Designing a nanobody against a GTP pyrophosphokinase family protein

The target is a GTP pyrophosphokinase family protein from Actinomycetes: MSSDDDATIQPAGLDPQQIREQFVQMRRLLMVYEHALQTVLLKVDLLRDEFRLERDYNPIEHVSSRVKSPQSITDKARRKGVAVTTESLRANILDIAGLRLICSFQNDIFQVRERLLTHGDLRLREERDYISNPKPNGYQSLHLLVEVPVYLAGGRQWVPVEIQLRTVAMDFWASLEHKIHYKYRGEVPPDLTSSLKLAADMASTMDRTMERLYEEVRSLQPPSEPTEADPMLPLFRALESASMLEQFTRRDDDE

The starting nanobody, numbered sequentially along its chain, is: QVQLVESGGGLVQAGGSLRLSCAASGRTDSIYSMGWFRQAPGKERESVAAIYWISGSTHYADSVKGRFTISRDNSKNTVYLQMNSLKPEDTAVYYCAARVEYDGWVRREYDYWGQGTQVTVSS

The two are predicted to dock like this:
Amino acid sequence: MSSDDDATIQPAGLDPQQIREQFVQMRRLLMVYEHALQTVLLKVDLLRDEFRLERDYNPIEHVSSRVKSPQSITDKARRKGVAVTTESLRANILDIAGLRLICSFQNDIFQVRERLLTHGDLRLREERDYISNPKPNGYQSLHLLVEVPVYLAGGRQWVPVEIQLRTVAMDFWASLEHKIHYKYRGEVPPDLTSSLKLAADMASTMDRTMERLYEEVRSLQPPSEPTEADPMLPLFRALESASMLEQFTRRDDDE
Amino acid sequence: QVQLVESGGGLVQAGGSLRLSCAASGRTDSIYSMGWFRQAPGKERESVAAIYWISGSTHYADSVKGRFTISRDNSKNTVYLQMNSLKPEDTAVYYCAARVEYDGWVRREYDYWGQGTQVTVSS
């Protein structure tokens, strides 16, 4: 009985020609989303160039992107009960294309948000501020759901792209939580859940403390002479290069 | 984890053609995209072409559109750059590069690079 449920391609489903047509349509969908993502990435590149001219450090440390695999898209569509068609997927699966910006400080997140949205060429559809209002499990991030204009032979299409803005500490926490959640297949022990929430509170305190310290250090420096290095850069690089998961794993092994 | 080996460079007369190959080995199942870059003496390295693994979509620098074609051999984990109507300004060291997925996410920067292959276009 359950083996028939495990066979996602049932004999009563699609014939070989219909499967081929769906594959072609999925490939075309992904091309459009990849184009939309590249449009936003170009804006981010330009913004990073502008920050290099305006500041003694770049508030955007790392940029990562994602286009969901066909399997992930299909799986999510099935869970949501939505059709696997271009129109339905664009309307209902809003995280097919994702962008993650890792910023130095919490305030940098909101400044980057303002700069990304200033010219109105991206249409803000939804904003969720999990920095001010963390999720119950401790997750912190700023989520922007934007619509990106993609100009095709058949006209303009608005393509959703999810932008996640985080500090290094927020990103480390999210990565660890994801790996734990995957390991336990969503059944995370209550002790680990409590420890993750405590860790999130500590990360938030660290972010605020480091930002306050950086602001204090800058207020003591004389105005505008070119300098090679931000005095806080070595600390930020140490946190970033440590890879808190790898450092956590290595230190546990050493103990 | 991914090793890239370029081949096919050389000397060619203006107007000629050349085909570069890049063979990928190692953890090739994680490749998200591959691309070609070039660097002329005294200039910064620039993107030439890219191909995305799943969608098959391609992108080209404006300076090479219509002349260069990036393609992929599905069976060999090999990416090609067909260069037609070559000009002296195409003279450069050409590098193959790959971006890979980490937990479903891809960094903006390319993760792995080949050693480069020289292309020289004479007048």

All structures and outcomes here come from a structural model and are plausible predictions that have not been measured.

Problem. The first step combines W105R and R108L in the binder's CDR3. W105 packs against target S64, S65, R66, G98, L99, R100 and Q164. R108 forms a salt bridge with target D45, hydrogen-bonds to Q38 and the V63 backbone, and rests on L41 and V63. What happens?

Solution. The pair is predicted to be harmful, so the starting design remains the current lead. The model cannot place the variant reliably. Losing either the broad aromatic surface or the salt bridge could be responsible.

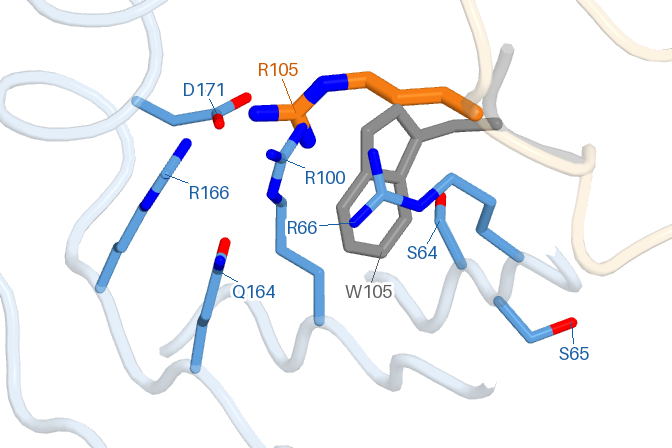
W105R overlaid on the earlier pose near target S65, R66 and R100, with the old side chain gray, the new one orange and target residues blue. Throughout, dashed lines are the polar contacts of just the one model drawn; the text goes by what most predictions agree on, which may be fewer bonds.

Problem. Binder S55, in CDR2, lies against target M31 and hydrogen-bonds to E34, while binder G104, in CDR3, grazes target S65 and R66. How do S55R and G104R fare together?

Solution. The prediction is that they are harmful, and neither is kept. No dependable binding pose emerges. Two long, charged side chains may not fit where small residues sat.

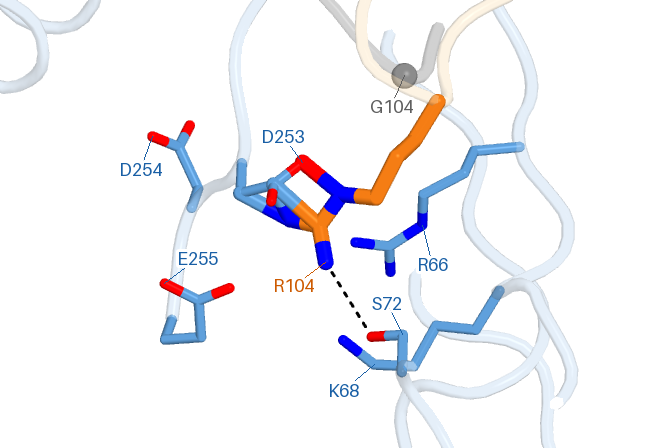
G104R with target R66, K68 and S72.

Problem. Binder S57, in CDR2, only brushes target M31 and E34, and binder R107, in CDR3, is just within reach of target V63 and S64. What do S57W and R107W do?

Solution. Together they are predicted to be harmful and are dropped. The binder's placement becomes uncertain. One or both tryptophans may be too bulky.

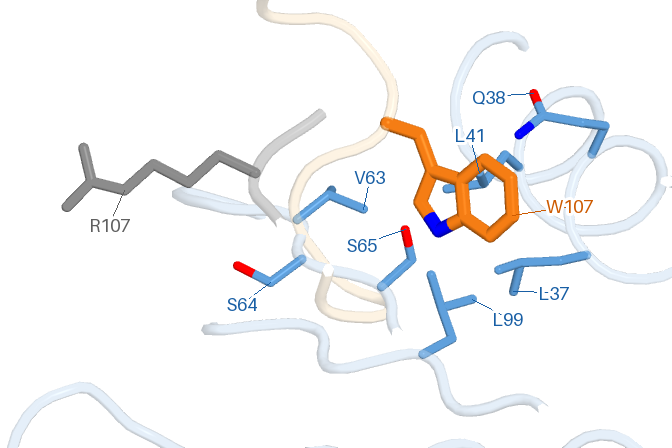
R107W overlaid on the earlier pose near target L41, V63 and S64.

Problem. The next step pairs Y52R with G104L. Binder Y52, in CDR2, packs against target E34 and hydrogen-bonds to Q38, and G104 skims target S65 and R66. What is the effect?

Solution. This combination is predicted to be harmful, leaving the current lead unchanged. The model finds no convincing pose. The tyrosine's contacts may be missed, or the loop may need glycine's flexibility, but the two effects cannot be separated.

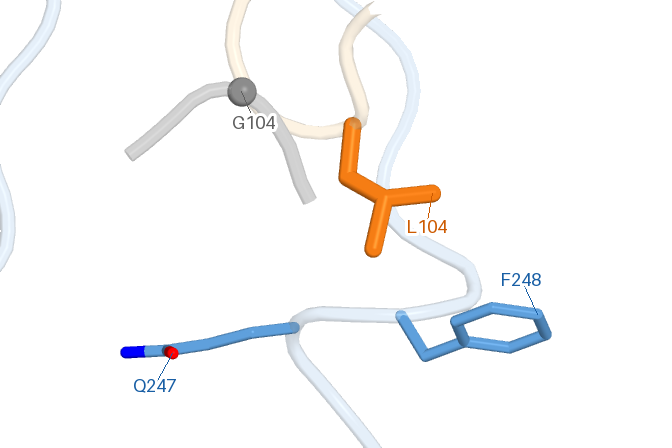
G104L with target Q247 and F248.

Problem. Binder W105 lies across the target strands that carry S64 to R66 and G98 to R100. What does W105R do by itself?

Solution. Alone, it is predicted to be harmful and is discarded. The complex again lacks a reliable pose. Arginine probably cannot replace the flat ring, and it would bring positive charge close to target R66 and R100.

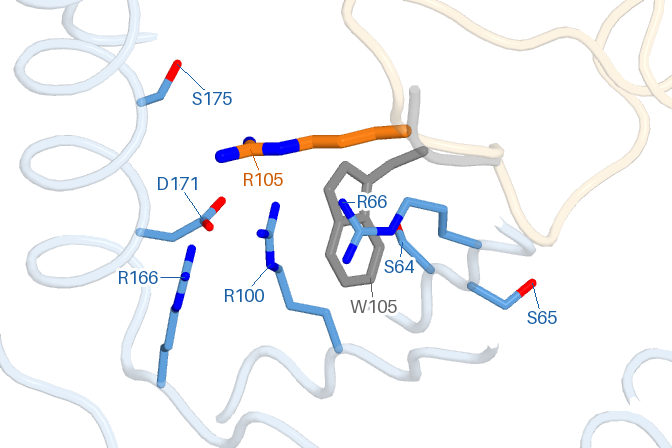
W105R overlaid on the earlier pose near target S64, S65, R66 and R100.

Problem. Binder I54, in CDR2, makes only glancing contact with R27 and L30 on a target helix. How does I54Y fare?

Solution. I54Y is predicted to be helpful and enters the current lead. The tyrosine packs against target S69 and P70. Aromatic rings often sit well on proline, although shedding the branched isoleucine could also explain the gain.

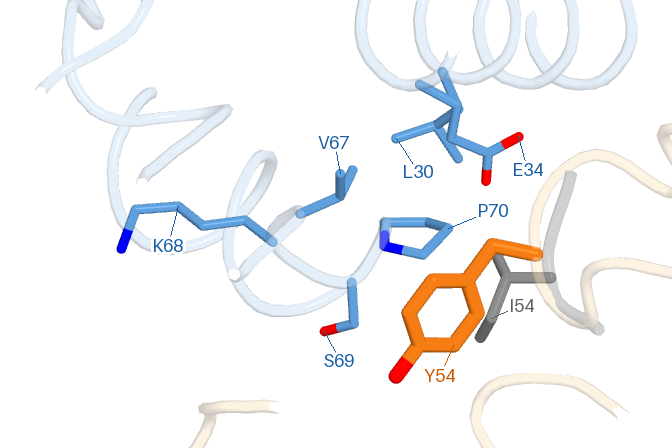
I54Y with target L30, S69 and P70.

Problem. In CDR1, binder Y32 lightly touches target E34 and V67. What follows from Y32W?

Solution. The substitution is predicted to be harmful, and tyrosine stays. No trustworthy pose is found. The wider ring may crowd this spot, though such slight contacts offer little explanation.

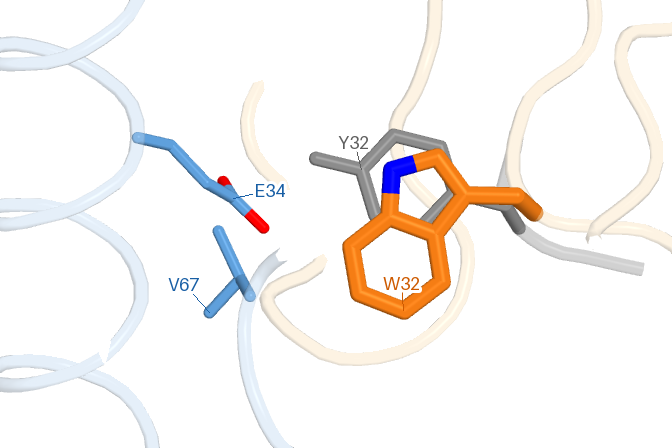
Y32W with target E34 and V67.

Problem. In the current lead, binder S57 hydrogen-bonds to target E34. What does S57Y do?

Solution. It is predicted to be very helpful and is carried forward. Y57 packs along target M31, E34 and H35 and hydrogen-bonds to H35. Elsewhere, binder Y32 gains hydrogen bonds to target E34 and the V67 backbone, while binder S55 loses its bond to E34. Tyrosine likely suits this helix because it covers more surface than serine while keeping a polar tip. The earlier S57W came with R107W, so it does not show that large rings are unwelcome here.

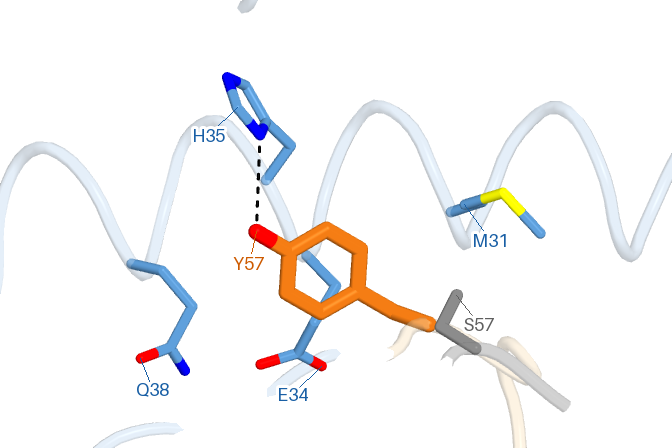
S57Y with target M31, E34, H35 and Q38.

Problem. Binder Y32 now hydrogen-bonds to target E34 and the V67 backbone, whereas binder H59, in CDR2, has no lasting target contact. What comes of Y32R with H59Q?

Solution. The pair is predicted to be helpful, and both join the current lead. R32 makes no consistent contact, but Q59 packs against target Q38. Binder Y52 also settles against Q38, and binder E109 gains a salt bridge with target R48. These additions may outweigh the lost hydrogen bonds, though neither substitution can be credited alone.

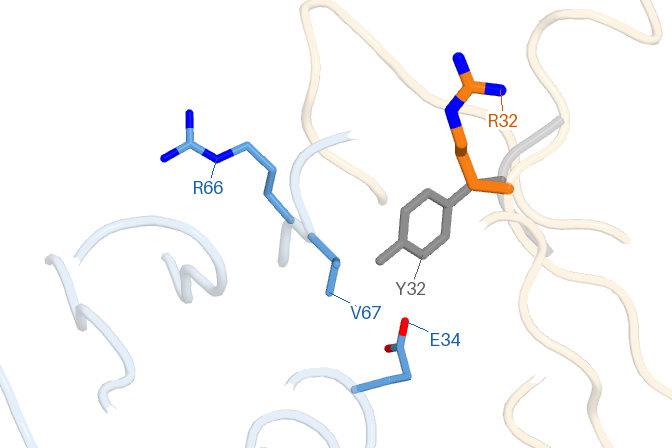
Y32R with target E34, R66 and V67.

Problem. Binder Y52 rests on target E34 and Q38 and hydrogen-bonds to Q38. How does Y52L compare?

Solution. Leucine is predicted to be very harmful here, so Y52 is retained. L52 packs only against target E34. Binder Q59 picks up a hydrogen bond to Q38, but the salt bridge from binder E109 to target R48 disappears. Tyrosine's reach and hydroxyl group, both absent in leucine, probably help hold the binder in position.

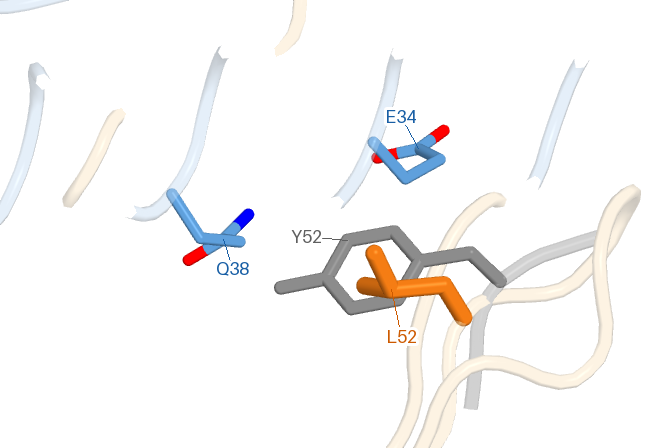
Y52L with target E34 and Q38.

Problem. Binder G56, in CDR2, sits at the fringe of target R27 and M31. What is the effect of G56T?

Solution. G56T is predicted to be harmless, but it offers no clear gain and is not adopted. Threonine merely grazes target R27, which suggests room for a small side chain that has little to grip.

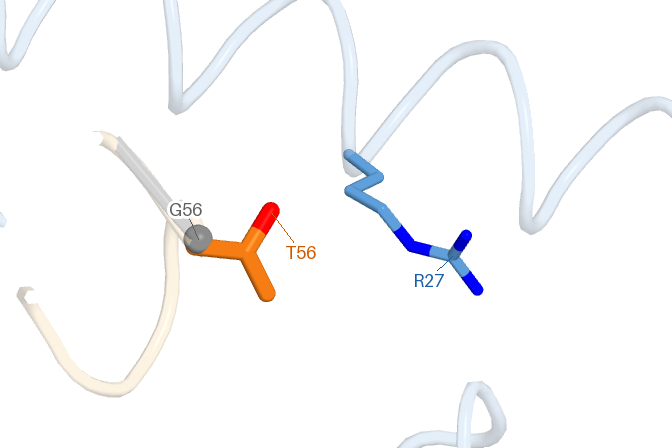
G56T with target R27.

Problem. Binder Y54 packs against the target loop at S69 and P70. What happens with Y54H?

Solution. Histidine is predicted to be harmless, and the current lead keeps Y54. H54 touches the same two target residues, although binder S55 stops packing against target M31. The smaller ring seems an adequate stand-in.

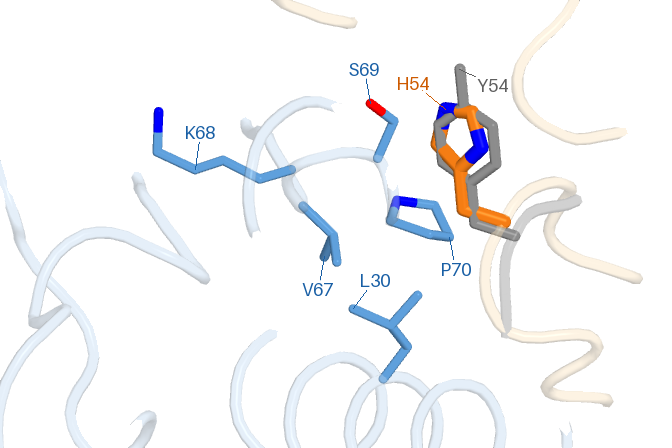
Y54H with target L30, S69 and P70.

Problem. Y54G removes the binder side chain that lies on target S69 and P70. What results?

Solution. This too is predicted to be harmless, with no advantage over the current lead, which stands. G54 loses that packing and only brushes target R27. The ring therefore appears dispensable by this stage. Perhaps I54Y helped by removing isoleucine, or later substitutions made its contacts redundant.

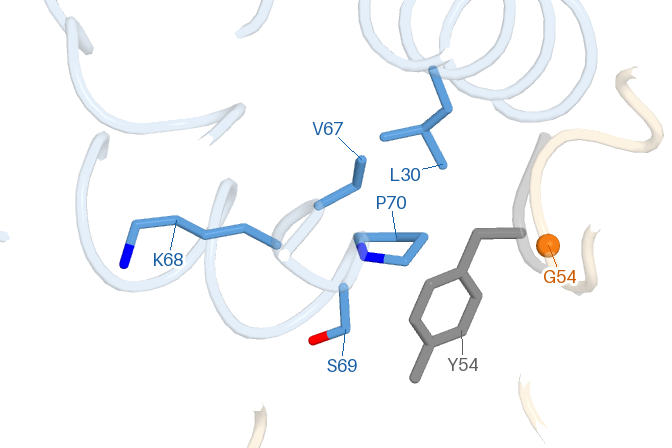
Y54G with target L30, S69 and P70.

Problem. Binder S55 now nestles against target L30 and M31, and its backbone hydrogen-bonds to R27. How does S55R fare alone?

Solution. It is predicted to be very harmful, and serine stays. The model no longer settles on a pose. Arginine is probably too large for this close approach to the helix and may be repelled by target R27.

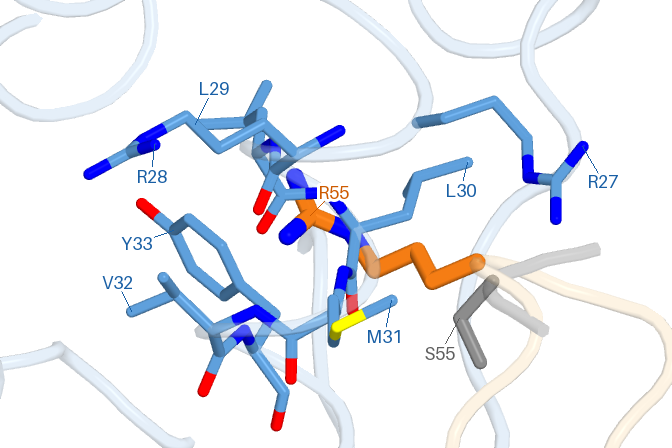
S55R overlaid on the earlier pose near target R27, L30 and M31.

The best design carries Y32R, I54Y, S57Y and H59Q. It is predicted to be a large improvement on the start, and its interface is modelled with confidence: QVQLVESGGGLVQAGGSLRLSCAASGRTDSIRSMGWFRQAPGKERESVAAIYWYSGYTQYADSVKGRFTISRDNSKNTVYLQMNSLKPEDTAVYYCAARVEYDGWVRREYDYWGQGTQVTVSS

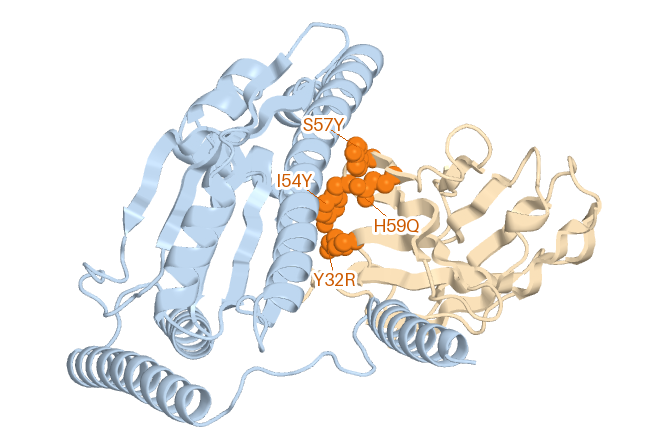
The final complex, with the target pale blue, the binder pale orange and the side chains that differ from the start as orange spheres.

Along the target helix from R27 to Q38, the predictions favor tyrosines at binder positions 52 and 57, which combine packing with hydrogen bonds to target Q38 and H35, and a small residue at 55. R32 and Q59 are favored as a pair, while binder positions 54 and 56 allow some variety.

On the target's strands, the predictions favor the broad ring of binder W105, next to the backbone hydrogen bonds from binder V106 and R108 to target S65 and V63. Binder R108 and E109 also form salt bridges with target D45 and R48, although neither was tested alone.

The substitutions to avoid, according to the model, are arginine at binder position 55 or 105, leucine at 52 and tryptophan at 32. Larger residues at 104 and tryptophan at 107 were disfavored only in combinations, so their individual effects remain uncertain.